Reading a nanobody interface on a DUF2188 protein, one mutation at a time

The target is a DUF2188 domain-containing protein from Pseudomonas, and the sequence used here may be just one domain of it. The binder is a nanobody, a single antibody domain that reaches its target mainly through three loops, CDR1, CDR2 and CDR3. Every structure and every binding outcome below is computed; none has been measured.

Target sequence: MNTYRIERTSTGWAMFRARNTRPTIEAFTKEELITMAAELLAGKNASIRIKNTNGTFQELRLQTWREESPDREGQIQETRR

Starting nanobody: QVQLVESGGGLVQPRGSLRLSCAASGFISGFPSVSWYRQAPGKEREMVSTILIRSGRANYSDSVKGRFTISRDNAKNTVYLHMNSLKPEDTAVYYCNAFKDPGSPWGQGTQVTVSS

Folding the sequences together gives this model.
């Protein structure tokens, strides 16, 4: 499973691979960055930790879509801790 | 290491159009994204637009939404910035960058000048 983090930057928001200091993608808003991240990581198992501006964290888990799911909406599942 | 070279800048009248090119020396299909930035004299470099190379999904700053369009052509290993309805405040040096590897330098950029 690939791990990523999303953080505020001076120009907006960025997603980084785990320990990297250089962004994988950047966007102007958190919502746009999440949308772009979901598309970039489509078809992969990945975990994204989002550091909000107030210091709280969110985790999103992206999972490979299963072929036999009769009730399917989840390209992104939010997981609360 | 794949290098990105900007071209297509020039002098245009207000409400004019330009297409900028970001040509790669190798395959762009390995990049997650490519972004355009611009820097006006005396100002910090700012992000203008980003495109995910695999899907083509794009994002734009509020100052250029509806006027600029970013696209890619994976067969030509090139990313474009189509600029329409140009304004004097769009005058800047434009750069593209993928930030894929540590220490990737900015290119020389391509100058866009919109006469007032």
């Amino acid at each position: 499973m690939n791990t990523y983090r999303i953080e505020r930057t001076s120009t907006g928001w960025a997603m980084f691979r785990a320990r990297n200091t250089r962004p994988t993608i950047e966007a102007f808003t958190k919502e746009e960055l999440i949308t772009m991240a979901a598309e970039l990581l489509a078809g992969k198992n990945a975990s994204i930790r989002i550091k909000n501006t107030n210091g709280t964290f969110q985790e999103l888990r992206l999972q490979t879509w299963r072929e036999e799911s009769p009730d399917r909406e989840g390209q992104i599942q939010e997981t609360r801790r | 290491q794949v290098q990105l070279v900007e071209s297509g800048g020039g002098l245009v009248q207000p409400r004019g159009s330009l297409r900028l090119s970001c040509a790669a020396s190798g395959f762009i299909s390995g990049f997650p994204s490519v972004s355009w930035y611009r820097q006006a004299p005396g100002k910090e470099r700012e992000m203008v637009s980003t495109i995910l190379i695999r899907s083509g999904r794009a994002n734009y700053s509020d100052s250029v939404k509806g006027r600029f369009t970013i696209s890619r052509d994976n067969a030509k290993n090139t990313v474009y910035l189509h600029m329409n309805s140009l304004k004097p405040e769009d005058t800047a040096v434009y750069y593209c960058n993928a930030f894929k590897d540590p220490g990737s330098p900015w290119g020389q950029g391509t100058q866009v000048t919109v006469s007032s």

Residues are numbered sequentially along each chain, not by an antibody scheme.

In the starting model, the nanobody sits across a target helix (Glu32 to Leu40) and a neighboring strand (Thr24 to Ala27). CDR2 covers the helix: Leu52 packs against Met36, Glu39 and Leu40, Arg57 forms a salt bridge with Glu39, Ser55 hydrogen-bonds to Glu39, and Asn59 hydrogen-bonds to Glu32. CDR1 reaches the strand, where Pro32 packs on Thr24 and Leu40, and the side chain of Ser33 hydrogen-bonds to the backbone of Thr24. Tyr37 and Met47, from the nanobody framework, meet the strand around Glu26. CDR3 has little steady contact.

Each mutant below is compared with the working design, meaning the best one so far.

1. If the starting design is edited by Arg54Lys in CDR2 and Ser104Asn in CDR3, it is predicted to bind the target more strongly, and the mutant becomes the working design. Arg54 sat near the target's Lys44, two positive charges close together; Lys54 keeps the charge but has no steady contact. Ser104 touched nothing, while Asn104 grazes the target's Arg22. Three contacts elsewhere disappear, including the Ser33 hydrogen bond, so the contacts don't explain the gain, and the two mutations can't be separated.

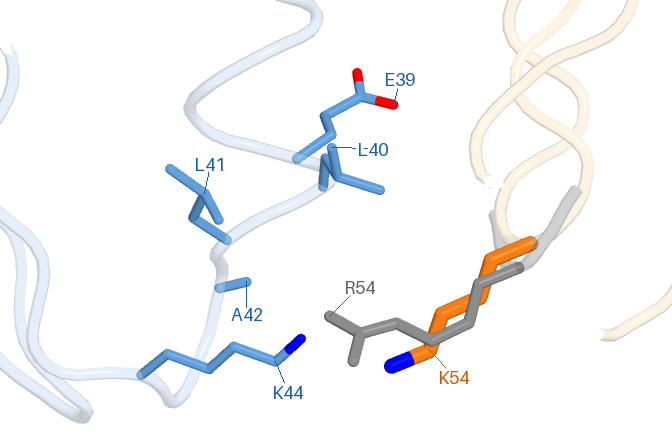
Close-up of Arg54Lys, with the old side chain in gray, the new one in orange, and target residues Glu39, Leu40, Leu41, Ala42 and Lys44 in blue. Throughout, dashed lines are the polar contacts of just the one model drawn; the description keeps to bonds found in a majority of the models.

2. Carrying Lys100Met, in CDR3, the binder is predicted to form a weaker interaction with the target than the working design does, so the mutation is dropped. The swap trades a positive charge for a greasy side chain of similar length. Neither residue has a steady target contact, so the model offers no direct reason for the loss.

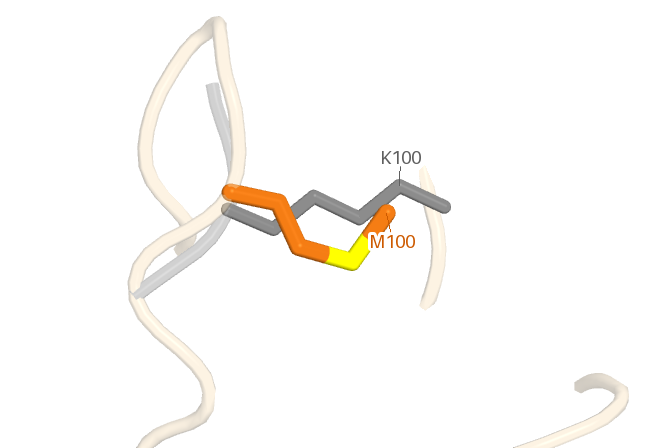
Close-up of Lys100Met, where no target residue is close enough to be drawn.

3. It seems that Asp101Asn, in CDR3, is favorable to binding in the model, and the mutant becomes the working design. The mutation removes a negative charge and keeps the size. Asp101 only brushed the target's Asn20, and Asn101 only brushes Arg22. The larger changes are nearby: the backbones of Phe99 and Lys100 now hydrogen-bond to Arg22, and Ser33 regains its bond to the backbone of Thr24. The gain may therefore come more from these neighbors than from Asn101's own light touch.

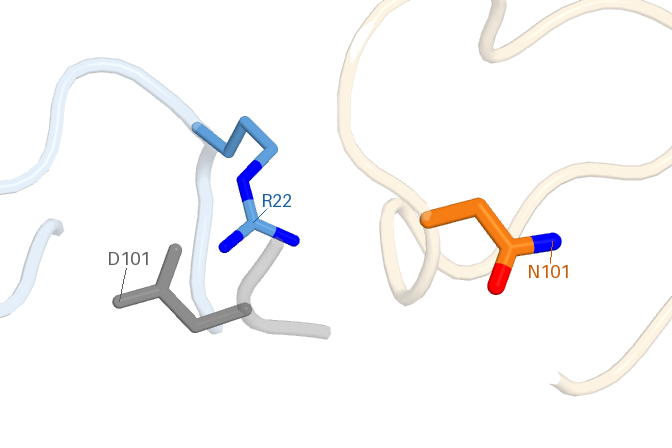
Close-up of Asp101Asn, with the old binder laid onto the new pose and the target's Arg22 drawn.

4. If the working design is edited by Lys100Ala, it is predicted to bind the target about as strongly as before, and the mutation is not carried forward. Residue 100 loses its backbone hydrogen bond to Arg22, and Ser33 loses its bond to Thr24, while Phe99 gains packing on the target's Glu26. These changes may roughly cancel. The long, charged side chain of Lys100 had no listed contact of its own to lose.

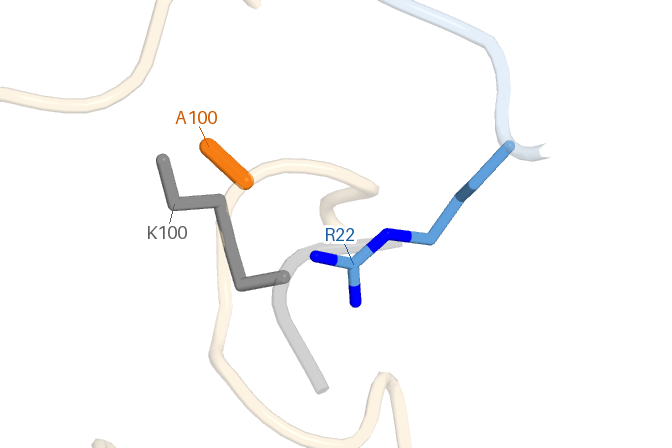
Close-up of Lys100Ala, with the target's Arg22 drawn.

5. Carrying Leu52Phe, in CDR2, the binder is predicted to form a far weaker interaction than the working design's, and the mutation is rejected. Leu52 packs on Met36 and Leu40, a greasy side chain on a greasy part of the helix. Phenylalanine is greasy too, but bulkier and aromatic, so size is a plausible culprit. The model finds no trustworthy placement for this mutant, so its new contacts can't be read.

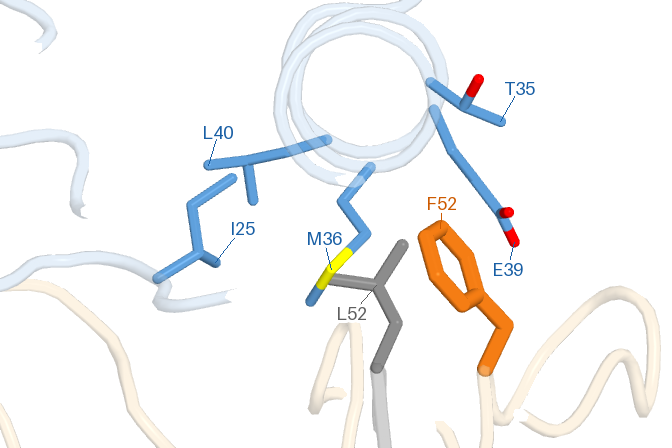
Close-up of Leu52Phe, with target residues Ile25, Thr35, Met36, Glu39 and Leu40 drawn.

6. It seems that Arg57Tyr in CDR2 and Phe99Asp in CDR3, placed together in the working design, are highly unfavorable to predicted binding, and neither is kept. Arg57 packs on Thr35 and Glu39 and forms a salt bridge with Glu39; tyrosine has no positive charge to replace it. Phe99 packs on the target's Pro23, and aspartate gives up that greasy surface. Either loss could matter, but the pair was tried only together and the predicted pose is unreliable.

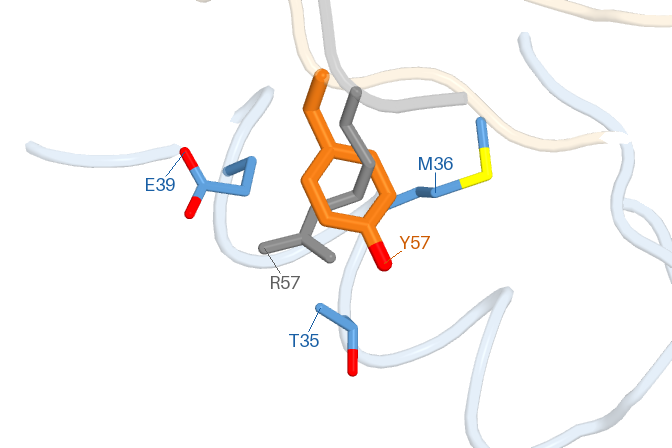
Close-up of Arg57Tyr, with target residues Thr35, Met36 and Glu39 drawn.

7. If the working design is edited by Ser33Arg and Ser35Ile, both in CDR1, it is predicted to bind the target much less strongly, and it stays unchanged. Ser33 is small and hydrogen-bonds to the backbone of Thr24, while Ser35 lightly touches Glu26. Both replacements are larger, and crowding is a reasonable suspicion. No dependable pose emerges, so the blame can't be divided between them.

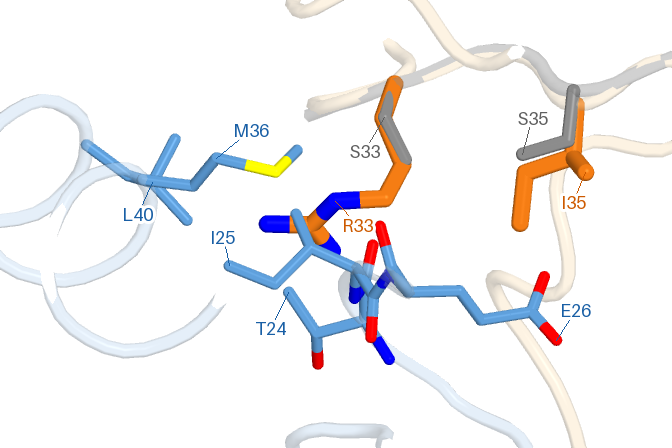
Close-up of Ser33Arg and Ser35Ile, with the mutant laid onto the earlier design's pose and target residues Thr24, Ile25, Glu26, Met36 and Leu40 drawn.

8. Carrying Leu52Gly, the binder is predicted to form a far weaker interaction than that of the working design, which is retained. Glycine has no side chain, so the packing Leu52 provides against Met36 and Leu40 has nothing to replace it. That is a likely reason for the drop, although the mutant's own pose is too uncertain to confirm it.

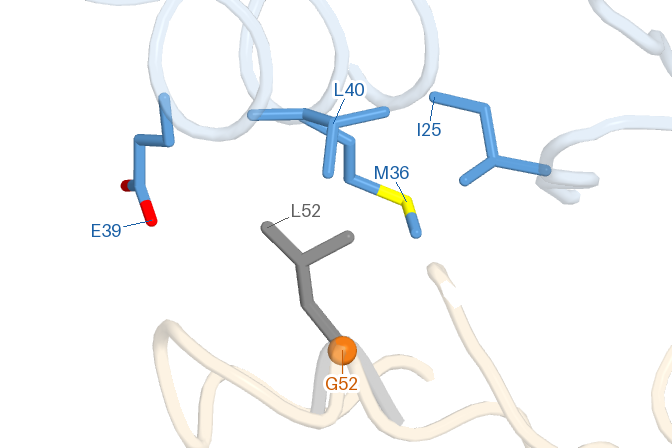
Close-up of Leu52Gly, with the mutant laid onto the earlier design's pose and target residues Ile25, Met36, Glu39 and Leu40 drawn.

9. It seems that Phe99His, in CDR3, is favorable to binding in the model, and the mutant becomes the working design. Phe99 packed on Pro23 while its backbone hydrogen-bonded to Arg22. His99 keeps both contacts and adds packing and a hydrogen bond to Glu26. Histidine is aromatic like phenylalanine but also polar, which probably suits a spot with a proline on one hand and an acidic residue on the other.

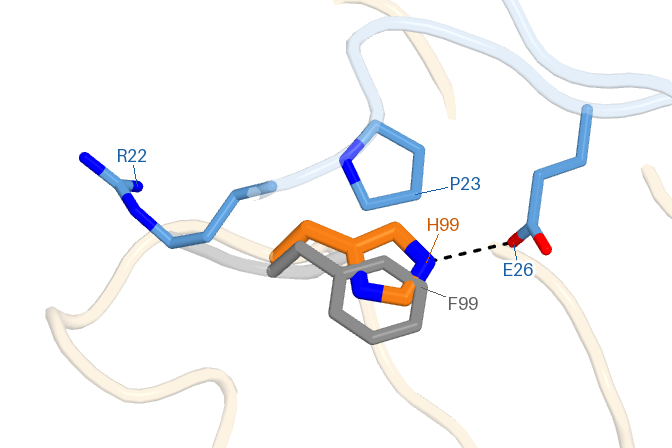
Close-up of Phe99His, with target residues Arg22, Pro23 and Glu26 drawn.

10. If the working design is edited by Pro32Leu, in CDR1, it is predicted to bind the target much less strongly, and the proline stays. Pro32 packs on Thr24 and Leu40, linking the strand to the helix. Leucine is also greasy, so greasiness alone is evidently not enough here. With no reliable pose for the mutant, the contacts leave the reason open.

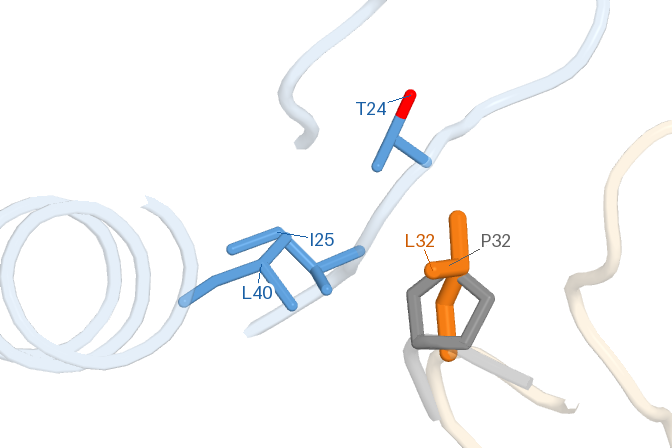
Close-up of Pro32Leu, with target residues Thr24, Ile25 and Leu40 drawn.

11. Carrying Asn59Leu, in CDR2, the binder is predicted to form a far weaker interaction than the working design's, and the mutation is discarded. Asn59 packs on Phe28 and Glu32. In the mutant the whole binding pose is different, and Leu59 lands on Ala38, Leu60 and Leu62 of the target instead. A greasy side chain may simply favor greasier company than the acidic Glu32.

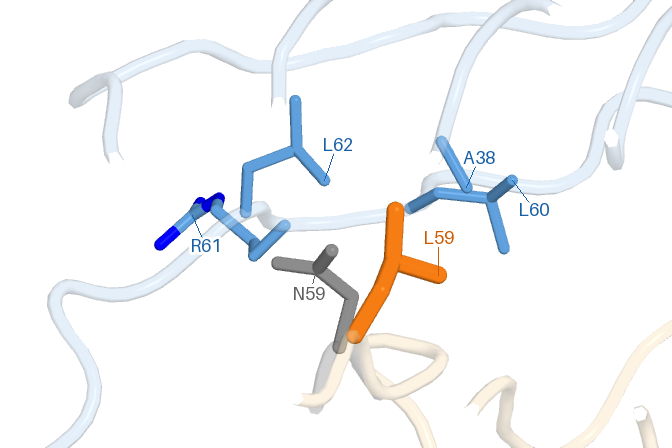
Close-up of Asn59Leu, with the old binder laid onto the new pose and target residues Ala38, Leu60, Arg61 and Leu62 drawn.

12. It seems that Ser35Leu in CDR1 and Gly103Leu in CDR3, placed together in the working design, are highly unfavorable to predicted binding, and both are left out. Leu35 packs on Glu26, where Ser35 only touched it, and Leu103 loses Gly103's faint contact with Arg22. The pose shifts: Pro32 leaves Thr24 for Met36 and Glu39, and the hydrogen bonds from Ser33 to Thr24 and from Ser55 to Glu39 vanish. Those losses probably outweigh the added packing, but which leucine causes them is unknown.

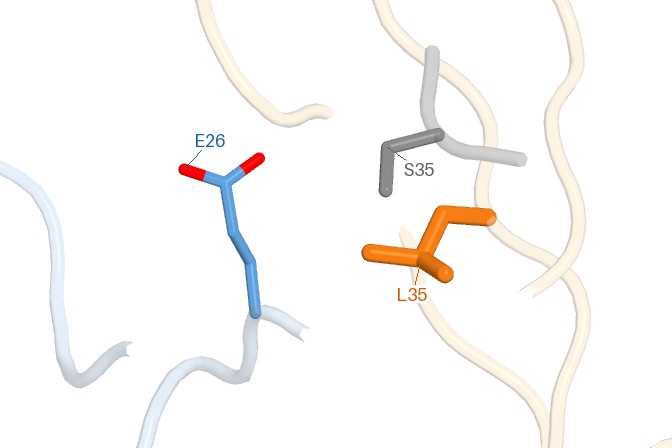
Close-up of Ser35Leu, with the target's Glu26 drawn.

13. If the working design is edited by Leu52Tyr, it is predicted to bind the target much less strongly, and Leu52 remains. In the current model Leu52 packs on Met36. Tyrosine is bulkier and carries a polar hydroxyl, and either trait could be a poor match for that greasy neighbor. The mutant's pose is too unsure to show which.

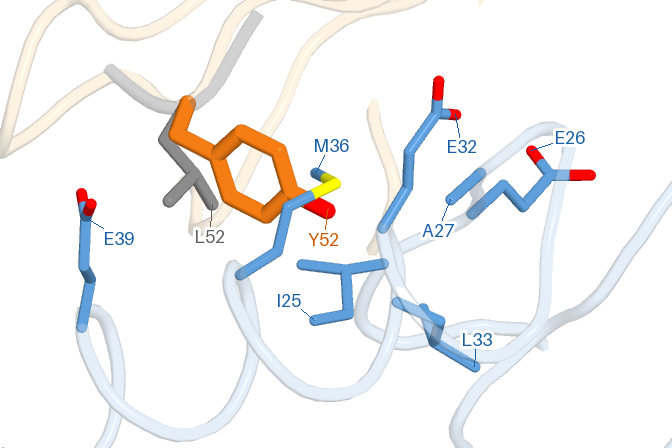
Close-up of Leu52Tyr, with the mutant laid onto the earlier design's pose and target residues Ile25, Glu26, Ala27, Glu32, Leu33, Met36 and Glu39 drawn.

14. Carrying Leu52Arg, the binder is predicted to form a far weaker interaction than that of the working design, which stands. Arginine puts a long, positively charged side chain where leucine packs on Met36. Glu39 lies nearby on the helix, but any attraction to it is apparently not enough to compensate. Again, no trustworthy pose is available.

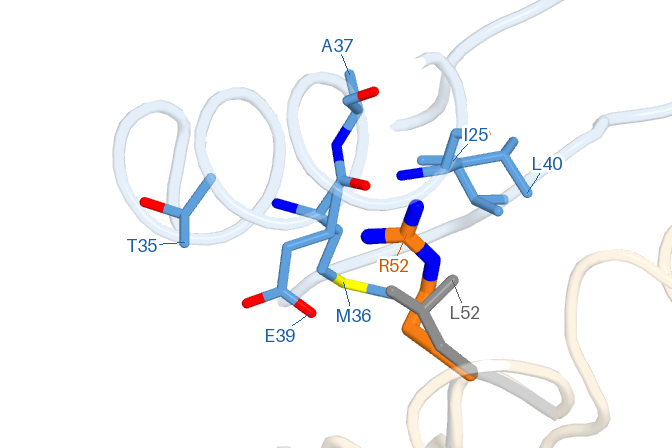
Close-up of Leu52Arg, with the mutant laid onto the earlier design's pose and target residues Ile25, Thr35, Met36, Ala37, Glu39 and Leu40 drawn.

15. It seems that Asn101Glu, in CDR3, is unfavorable to binding in the model, and Asn101 is kept. Glu101 gains a hydrogen bond to the target's Asn20, and His99 gains packing on Thr24. However, the backbone of His99 loses its hydrogen bond to Arg22. One reading is that the new bond is poor payment for the disturbed neighbor.

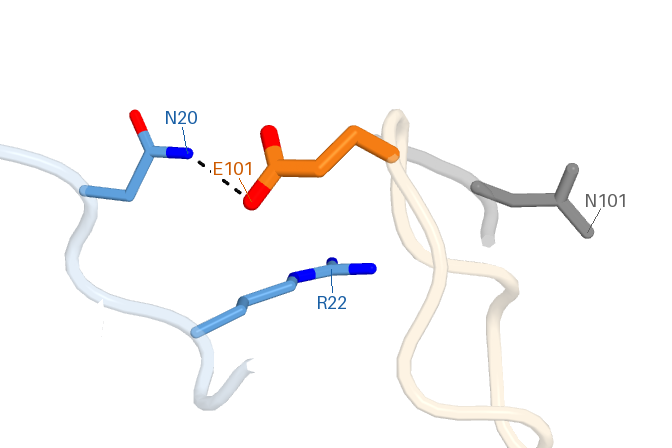
Close-up of Asn101Glu, with the old binder laid onto the new pose and target residues Asn20 and Arg22 drawn.

16. If the working design is edited by Ser33Ala in CDR1 and His99Tyr in CDR3, it is predicted to bind the target much less strongly, and neither mutation is adopted. Alanine lacks the hydroxyl that let Ser33 hydrogen-bond to Thr24, and it packs on Met36 instead. Tyr99 gives up His99's contacts with Arg22, Pro23 and Glu26 for packing on Ile25 and Met36. The pose shifts, and Ser55 loses its bond to Glu39. The lost polar contacts probably matter, but the two mutations can't be judged separately.

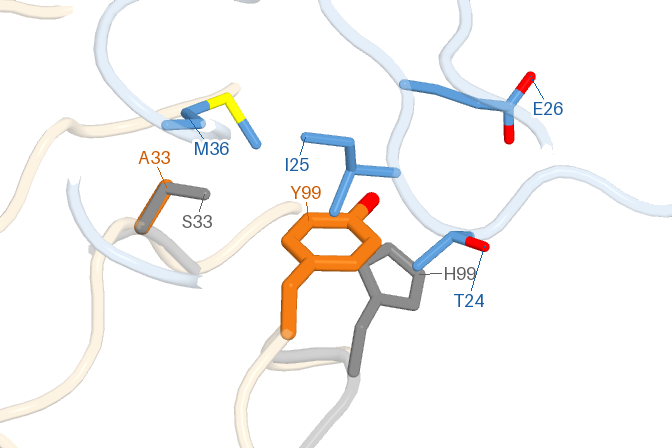
Close-up of His99Tyr and Ser33Ala, with the old binder laid onto the new pose and target residues Thr24, Ile25, Glu26 and Met36 drawn.

17. Carrying Asn104Glu, in CDR3, the binder is predicted to form an interaction that about matches the working design's, so Asn104 stays. Asn104 packs on Arg22, and Glu104 forms a salt bridge with it, as opposite charges can. Nearby, Asn101 gains hydrogen bonds to Thr21 and to the backbone of Arg22. Why these additions bring no predicted benefit is not clear from the contacts.

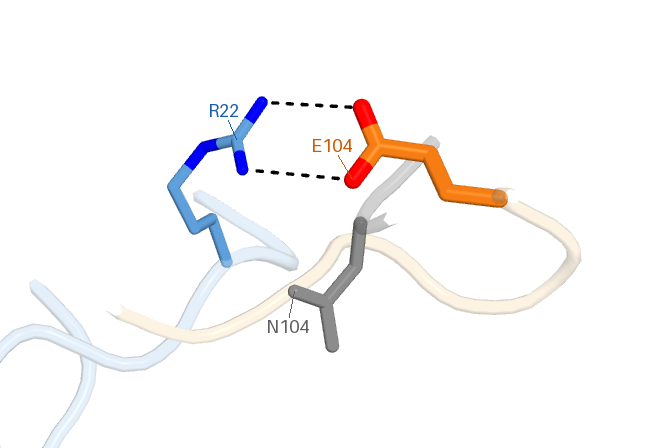
Close-up of Asn104Glu, with the old binder laid onto the new pose and the target's Arg22 drawn.

18. It seems that Asn59Phe, in CDR2, is highly unfavorable to binding in the model, and the mutation is not carried forward. Phe59 still packs on Phe28 and Glu32 and adds Met36. Yet Ser33 loses its hydrogen bond to Thr24, and Arg57 loses its packing on Thr35 and Glu39. The bulky aromatic ring may disturb these neighbors, costing more than its own packing returns.

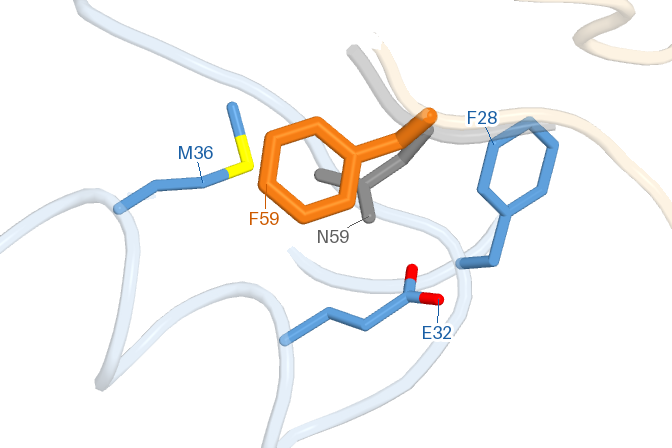
Close-up of Asn59Phe, with target residues Phe28, Glu32 and Met36 drawn.

The best design overall is therefore the mutant from the ninth trial, which carries Arg54Lys, Ser104Asn, Asp101Asn and Phe99His. It is predicted to bind much more strongly than the starting design, and its modelled interface is confident.

Final design: QVQLVESGGGLVQPRGSLRLSCAASGFISGFPSVSWYRQAPGKEREMVSTILIKSGRANYSDSVKGRFTISRDNAKNTVYLHMNSLKPEDTAVYYCNAHKNPGNPWGQGTQVTVSS

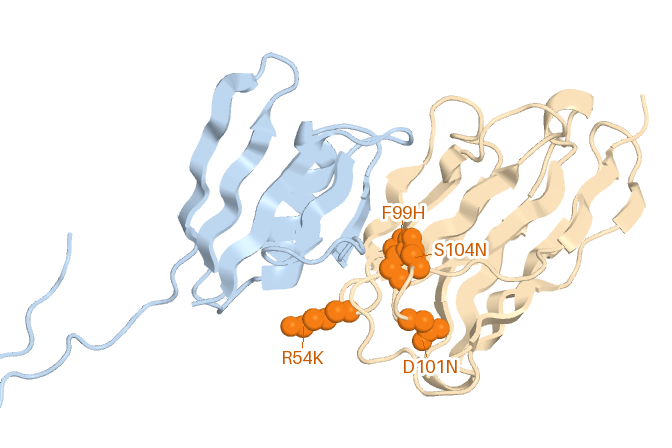
The whole final complex, with the target in pale blue, the binder in pale orange, and the side chains that differ from the start shown as orange spheres.

What does this target want from a binder? On the helix, the predictions favor a medium-sized greasy side chain at position 52, facing Met36: glycine, phenylalanine, tyrosine and arginine all fare far worse. Position 59, beside Phe28 and Glu32, favors the polar asparagine over leucine or phenylalanine. Arg57 is well matched to the acidic Glu39, though its only replacement came with a second mutation.

At the strand, Pro32 is best left alone, since even leucine is predicted to cost a great deal. A small serine at 33, able to hydrogen-bond to the backbone of Thr24, looks valuable, and larger greasy residues at 35 look risky, but all of those changes were tested in pairs.

In CDR3, position 99 favors histidine, an aromatic and polar residue that meets Arg22, Pro23 and Glu26. Position 101 favors neutral asparagine over either acidic residue. Position 104 accepts asparagine or glutamate beside Arg22, and position 100 tolerates alanine better than methionine, though those two were tried in different working designs. The broad advice is to keep the helix and strand contacts intact, tune CDR3 around Arg22 and Glu26, and be wary of a new contact that disturbs its neighbors.